# Reshaping a minibinder against LptA

The target is the lipopolysaccharide export system protein LptA from Oceanospirillaceae: MRNKILKGLALLLTLTSPILHALPDDQEKPIHITADTASINDKTGITTYKGKVVITQGSLLIEADYVDMYRGDEGVDKLIAKGAPAHFRQQPEINGAFSDAWGLHMVYMVNDQKLTITKQAKVVQAKDTFTGEKIIYDLDRSIVDAFGTNKGDPGESKGRVNMVIQPKKKGNTSQ

The starting design is a 64-residue minibinder: SPVDYEEVVRRLRAGEPVDLEISPEQFAALIDYLRHVPLSAVIEAPKGPDGDTRFVTIRRERAQ

Predicted starting complex, target first:
């Protein structure tokens, strides 16, 4: 009685797999990494890549001068990228718009699908542009939170948030 | 060609540097393997002439 009911329930759950949603399968793709050096620290579990770092996995692209990669039990947990600027790109949904981000310092929390960008932060999502001193980009929800500097003095214009939102066009004019 | 990870580890533990010619995919897999070994290492991988592979030198790193 017990085992047959559990097996039947598990089978029903597998029949509703979201595989038919055409979700991105970046994590199933080969990882390609180029860098001038890599350093493995077995005490911290951190691998550091330096020098013209390029990481790709499916639609995921990271370009930076320096990357710290934190690996956990099930793969990469966190990436810290630094550059002038560092660049991050991903296509969160199949056939969806690419998301591009730039900044001097980036933290990508893989399990949360959140990218935190500080210093000269810029995100381009479709045709919309967001800039600030800090941007938190939720890749799953396509939510951009942009922030100015907390150290802005009266009379300083640096660190303000900027948005460039394209006006909607009537009708579809895709050529 | 496949990378013999156990041989790489054996040589690094003996204090011998290891030289390989590998693809970016193999480079990532090597790093993943080595992170599960209690061994700190530095890998230098200057660009190779054909661009599809890298000439890699691996050295045991001094701990601390």
């Amino acid at each position: 009685m017990r085992n047959k009911i559990l097996k039947g329930l598990a089978l029903l759950l597998t029949l509703t797999s979201p595989i038919l949603h055409a979700l991105p399968d970046d994590q199933e793709k080969p990882i390609h990494i180029t860098a001038d050096t890599a350093s493995i620290n077995d005490k911290t579990g951190i691998t550091t890549y330096k020098g013209k770092v390029v990481i790709t996995q499916g639609s995921l692209l990271i370009e930076a001068d320096y990357v710290d990669m934190y690996r956990g039990d099930e793969g990469v947990d966190k990436l810290i990228a630094k550059g002038a600027p560092a660049h991050f790109r991903q296509q969160p949904e199949i056939n969806g718009a690419f998301s591009d981000a730039w900044g001097l310092h980036m933290v990508y929390m893989v399990n949360d699908q959140k990218l935190t960008i500080t210093k000269q932060a810029k995100v381009v999502q479709a045709k919309d542009t967001f800039t600030g001193e800090k941007i938190i980009y939720d890749l799953d929800r396509s939510i951009v939170d942009a922030f100015g500097t907390n150290k802005g003095d009266p009379g300083e214009s640096k660190g303000r948030v900027n948005m460039v939102i394209q006006p909607k066009k009537k009708g579809n004019t895709s050529q | 060609s496949p990378v013999d990870y156990e041989e790489v580890v054996r040589r690094l533990r003996a204090g011998e540097p290891v030289d390989l010619e590998i693809s970016p995919e193999q480079f990532a897999a090597l790093i993943d393997y080595l992170r599960h070994v209690p061994l700190s290492a530095v890998i230098e991988a200057p660009k190779g002439p054909d661009g599809d592979t890298r000439f890699v030198t691996i050295r045991r790193e001094r701990a601390q």

The site centers on target residues His32 to Asp42, which are mostly strand, with Thr47, Tyr49 and Arg71 nearby. The binder lays its second helix over this surface and pairs its second strand with the target's backbone. All structures and effects of sequence changes described here come from computer prediction, not measurement.

## Variant 1

The substitutions are arginine 35 to alanine, alanine 41 to glutamate and isoleucine 43 to threonine. Binder Arg35, in the helix, lies against the like-charged target Arg71. In the strand, Ala41 pairs with target Ile40, while Ile43 pairs with target Ala38 and packs against both.

The variant underperforms badly in silico and has no reliable pose. Polar side chains may suit this hydrophobic patch poorly.

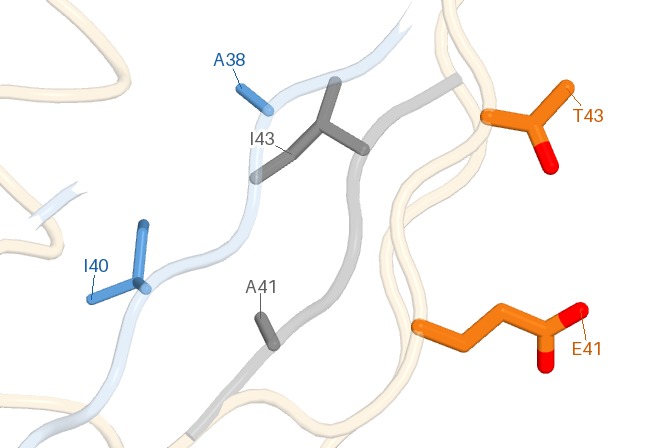
Isoleucine 43 to threonine and alanine 41 to glutamate, overlaid on the earlier pose near target Ala38 and Ile40, with old side chains gray, new ones orange and target residues blue. These views use one predicted model apiece and draw its polar contacts as dashes; the discussion ignores those that don't recur across predictions.

## Variant 2

This variant changes aspartate 32 to tyrosine, serine 40 to methionine and alanine 41 to valine. Binder Asp32 forms a salt bridge with target Arg71, loop residue Ser40 hydrogen-bonds to target Asp42, and Ala41 pairs with the target strand.

It comes out far behind in the prediction, without a dependable placement. Removing the polar groups at 32 and 40 together may be costly.

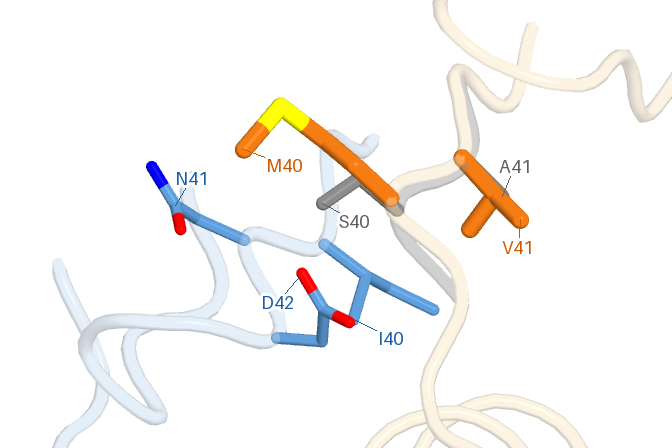
Serine 40 to methionine and alanine 41 to valine, overlaid on the earlier pose beside target Ile40, Asn41 and Asp42.

## Variant 3

Next come alanine 28 to serine, arginine 35 to glutamate and alanine 45 to serine. Binder Ala28 rests on target Ile31 and Ile33, Arg35 faces target Arg71, and Ala45 pairs with target Asp36.

The variant outperforms the start in silico and becomes the current lead. Glu35 forms a salt bridge with target Arg71, hydrogen-bonds to Thr47 and packs on Ile40. Ser28 bonds to the backbone of target Ile33, and Ser45 keeps its pairing. Turning repulsion into attraction probably helps, though no substitution is tested alone.

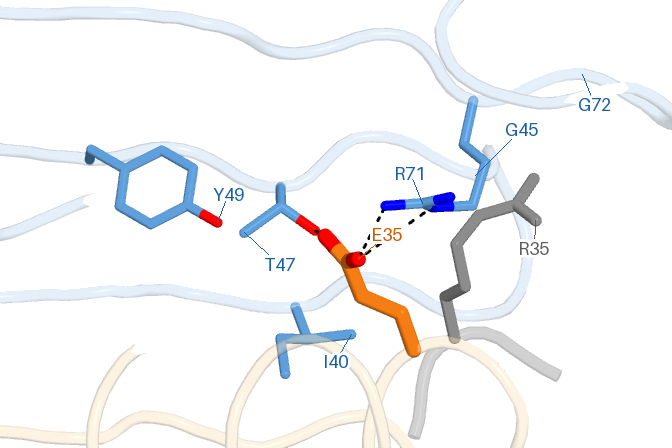
Arginine 35 to glutamate among target Ile40, Thr47, Tyr49 and Arg71.

## Variant 4

Here the substitutions are isoleucine 43 to valine and glutamine 64 to asparagine. Binder Ile43 contacts target Ala38 and Ile40, while the terminal Gln64 grazes target Asn41 and Thr44.

The prediction is about level, so the lead stays. Val43 loses side-chain packing but keeps its strand pairing, as suits a beta-branched residue. Asn64 makes a backbone hydrogen bond with target Lys43.

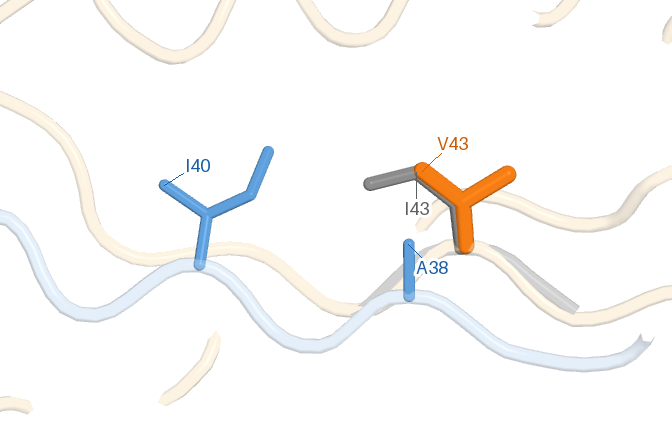
Isoleucine 43 to valine beside target Ala38 and Ile40.

## Variant 5

Three positions change: phenylalanine 27 to leucine, alanine 41 to leucine and glutamate 44 to leucine. Binder Phe27 packs on target Thr34, Ala41 pairs with target Ile40, and Glu44 brushes target Asp36 and Thr37.

In silico, this underperforms by a wide margin, leaving the pose uncertain. The aromatic ring at 27 may matter, but either strand substitution could also be responsible.

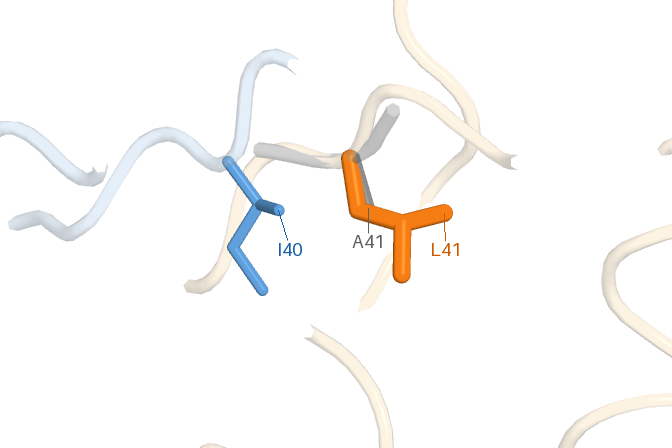
Alanine 41 to leucine next to target Ile40.

## Variant 6

This set is proline 24 to valine, leucine 39 to phenylalanine and alanine 63 to glycine. Binder Pro24 skims target Ile33 and Thr34, Leu39 makes a backbone hydrogen bond with target Asp42, and Ala63 rests on target Lys43.

The variant roughly ties with the lead and is set aside. Val24 packs on target Thr34, but the bond at 39, the contact at 63 and binder Ile43's packing disappear. Gains and losses may cancel.

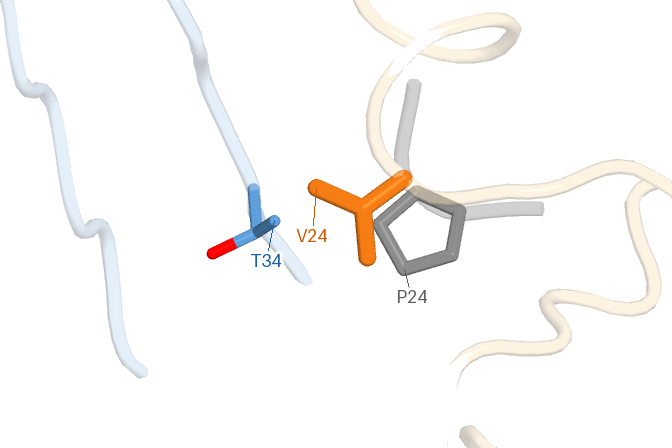
Proline 24 to valine beside target Thr34.

## Variant 7

The variant combines leucine 34 to tyrosine, lysine 47 to glutamate and alanine 63 to aspartate. Binder Leu34 packs on target Ile40, Lys47 grazes target Asp36, and Ala63 touches target Lys43.

The prediction puts it far behind, with no trustworthy pose. A bulky tyrosine may crowd the helix against target Ile40.

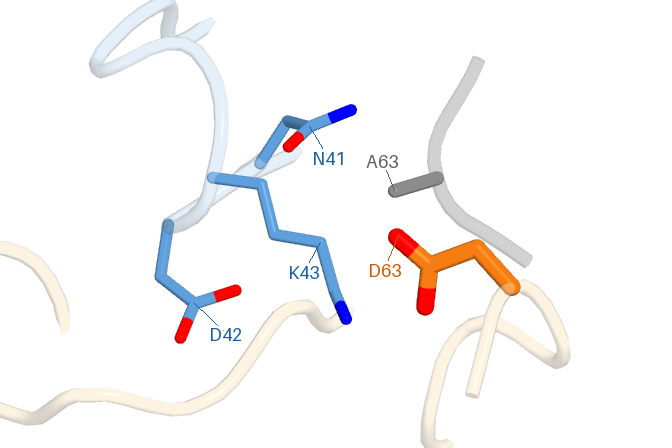
Alanine 63 to aspartate near target Asn41, Asp42 and Lys43.

## Variant 8

Now the substitutions are isoleucine 31 to phenylalanine, glutamate 35 to tryptophan and valine 42 to leucine. Binder Ile31 sits on target Ala38 and Tyr49, Glu35 engages target Thr47 and Arg71, and Val42 packs on target Ser39.

It heavily underperforms the lead in silico, and its placement is unresolved. Tryptophan cannot form the salt bridge, and the two aromatics may overfill the space under the helix.

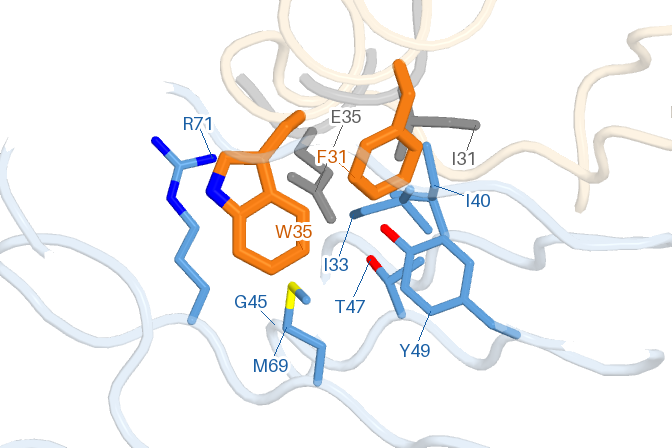
Glutamate 35 to tryptophan and isoleucine 31 to phenylalanine near target Ile40, Thr47, Tyr49 and Arg71.

## Variant 9

This variant pairs aspartate 32 to glutamine with isoleucine 43 to valine. Binder Asp32 is salt-bridged to target Arg71, and Ile43 contacts target Ala38 and Ile40.

It comes out ahead in the prediction and takes the lead. Gln32 and binder Ser28 both hydrogen-bond to the backbone of target Ile31, while Val43 keeps its pairing. Since variant 4 also carried Val43 and was level, glutamine is the likelier contributor. With Glu35 already serving target Arg71, a second acid may be unnecessary.

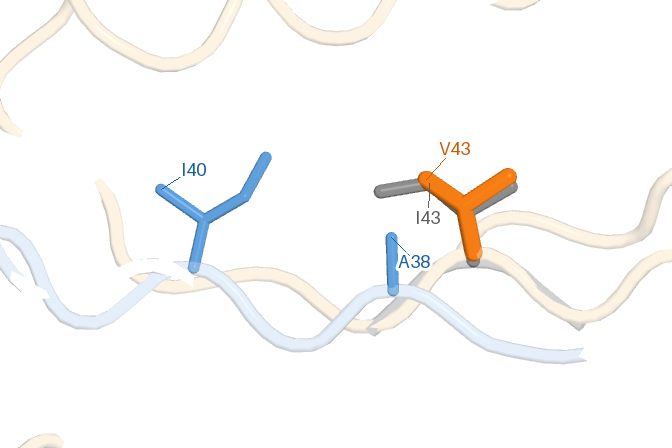
Isoleucine 43 to valine against target Ala38 and Ile40.

## Variant 10

The changes are leucine 39 to tyrosine, glutamate 61 to leucine and glutamine 64 to asparagine. Binder Leu39 has a backbone bond with target Asp42, Glu61 has no lasting contact, and Gln64 brushes target Asn41.

This variant underperforms in silico. All three new residues touch the target only lightly, and binder Ala63 leaves target Lys43, though binder Ser40 gains a backbone bond with target Asp42. These shifts do not clearly explain the decline.

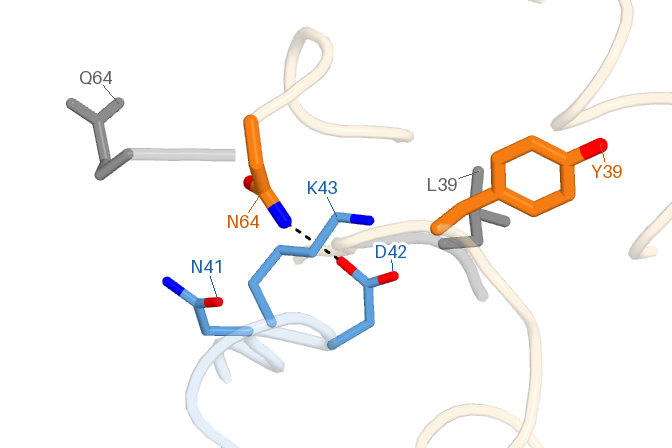
Leucine 39 to tyrosine and glutamine 64 to asparagine near target Asn41, Asp42 and Lys43.

## Variant 11

Serine 40 to asparagine comes with valine 42 to leucine. Binder Ser40 bonds to the backbone and side chain of target Asp42, and Val42 packs on target Ser39.

The predicted result is essentially unchanged, and the lead stands. Leu42 preserves the packing. Asn40 keeps only the bond to target Asp42's backbone, and binder Leu39 loses its own, suggesting that some loop bonds are dispensable.

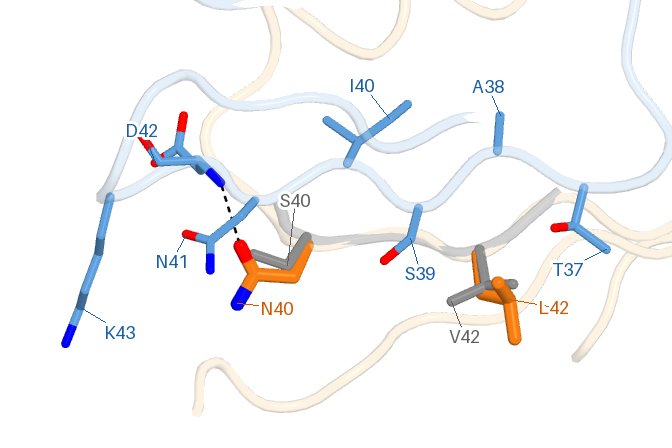
Serine 40 to asparagine and valine 42 to leucine along target Thr37 to Lys43.

## Variant 12

This combination is isoleucine 31 to valine, serine 40 to asparagine, alanine 41 to phenylalanine and glutamine 64 to asparagine. Binder Ile31 packs on target Ala38, Ile40 and Tyr49. Ser40 bonds to target Asp42, Ala41 pairs with target Ile40, and Gln64 grazes target Asn41.

Outperforming in silico, it becomes the current lead. Val31 retains the packing, Asn40 bonds to target Asp42's backbone, and Asn64 remains peripheral. Phe41 adds side-chain packing on target Ile40 to its pairing. That hydrophobic cover is a plausible benefit, though it is not isolated.

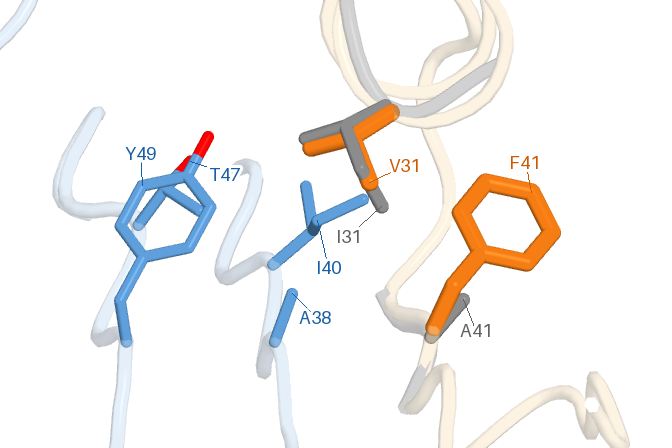
Isoleucine 31 to valine and alanine 41 to phenylalanine around target Ala38, Ile40, Thr47 and Tyr49.

## Variant 13

The substitutions are glutamate 35 to aspartate, leucine 39 to phenylalanine, asparagine 40 to lysine and arginine 54 to glutamine. Binder Glu35 engages target Ile40, Thr47 and Arg71, and Leu39 skims target Ile40 and Asp42. Asn40 and third-strand Arg54 bond to the backbones of target Asp42 and Ala35, respectively.

The variant falls far behind in the prediction, with no credible pose. Aspartate keeps the charge but may lack the reach, and the changes at 40 and 54 could cost hydrogen bonds too.

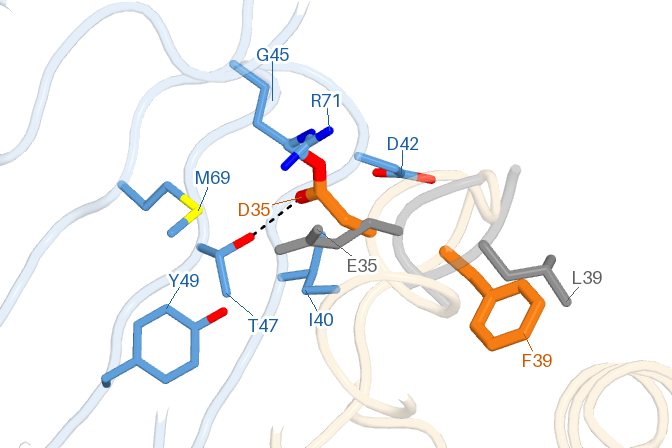
Glutamate 35 to aspartate and leucine 39 to phenylalanine near target Ile40, Asp42, Thr47 and Arg71.

## Variant 14

Here leucine 39 to tyrosine joins valine 42 to leucine and lysine 47 to aspartate. Binder Leu39 lightly touches target Ile40 and Asp42, Val42 skims target Thr37 to Ser39, and Lys47 has no persistent contact.

In the prediction it comes out ahead, replacing the lead. Leu42 packs on target Ser39 and binder Glu44 on target Thr37, while Tyr39 and Asp47 add no contacts. A snugger strand may help, although Leu42 brought no evident gain in variant 11.

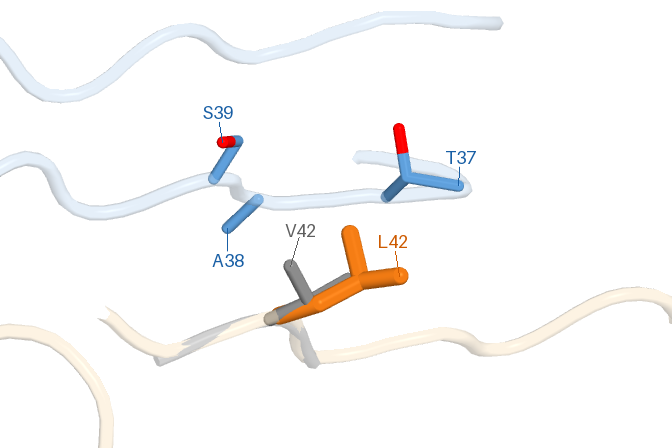
Valine 42 to leucine beside target Thr37, Ala38 and Ser39.

## Variant 15

This variant carries proline 46 to lysine, aspartate 52 to lysine and arginine 62 to proline. Binder Pro46 grazes target Asp36, and the other two, both in loops, make no stable contact.

It outperforms the lead in silico and is carried forward. No new side chain holds the target. Binder Ser45 gains a bond to target Ala35's backbone, while Leu42 loses its packing. Removing proline may let the strand settle, but the contacts leave the cause unclear.

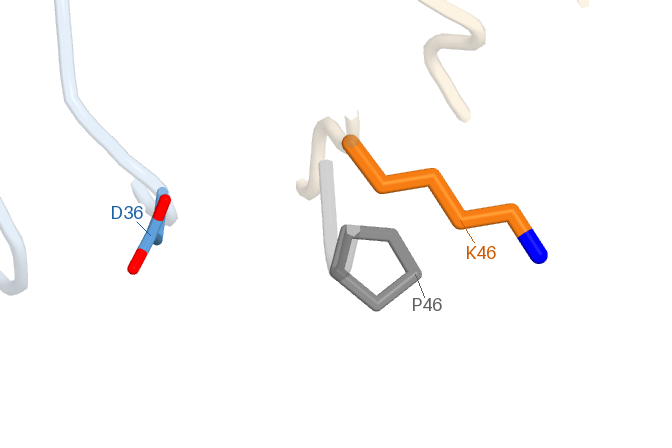
Proline 46 to lysine near target Asp36.

## Variant 16

The changes are valine 31 to tryptophan, phenylalanine 41 to tyrosine and valine 43 to lysine. Binder Val31 packs on target Ala38, Ile40 and Tyr49, Phe41 covers target Ile40, and Val43 pairs with target Ala38.

The variant underperforms sharply in silico and lacks a reliable pose. Tryptophan may be too large, echoing phenylalanine in variant 8, and lysine brings charge to a hydrophobic patch.

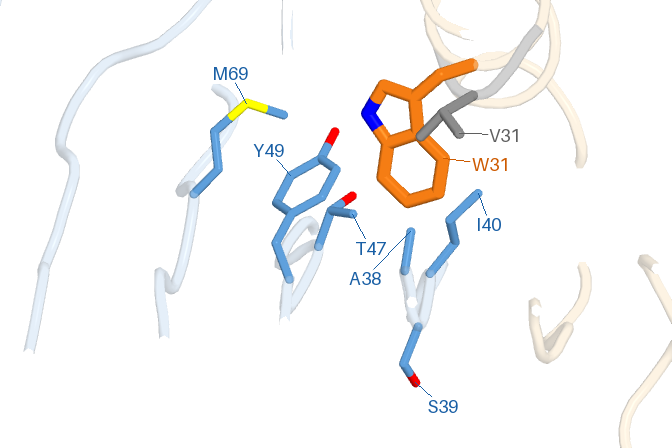
Valine 31 to tryptophan, overlaid on the earlier pose near target Ala38, Ile40, Thr47 and Tyr49.

## What this target wants

The best design is variant 15, which accumulates the substitutions of variants 3, 9, 12, 14 and 15. It comes out far ahead of the start, with a confidently predicted interface: SPVDYEEVVRRLRAGEPVDLEISPEQFSALVQYLEHVPYNFLVESKDGPDGKTRFVTIRREPAN

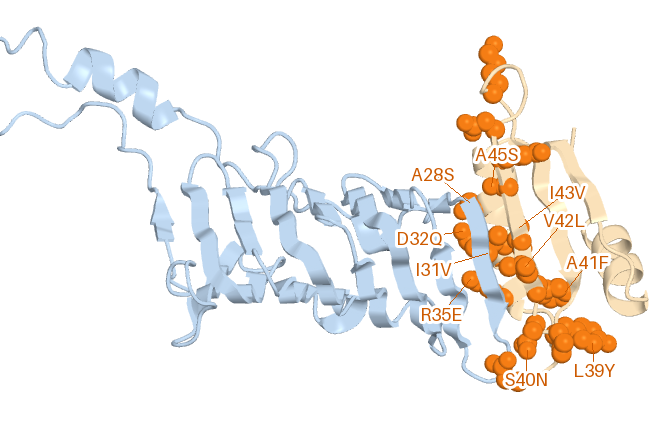
The final complex, with the target pale blue, the binder pale orange and side chains that differ from the start as orange spheres.

The predictions favor a binder strand whose residues 41, 43 and 45 pair with target Ile40, Ala38 and Asp36. Hydrophobic side chains sit alongside: phenylalanine at 41, valine or isoleucine at 31 and 43, Leu34 on target Ile40, and Phe27 on target Ile33 and Thr34.

Around this core, they favor glutamate at binder position 35 to reach target Arg71 and Thr47. Neutral polar residues at binder 28, 32 and 40 hydrogen-bond to the target backbone, and binder Arg54 forms a salt bridge with target Asp36.

The predictions argue against aromatics at binder 31 or 34, polar or charged residues at 43, and a positive, shorter or bulky replacement for Glu35. Because these substitutions all came in combinations, each warning is an inference.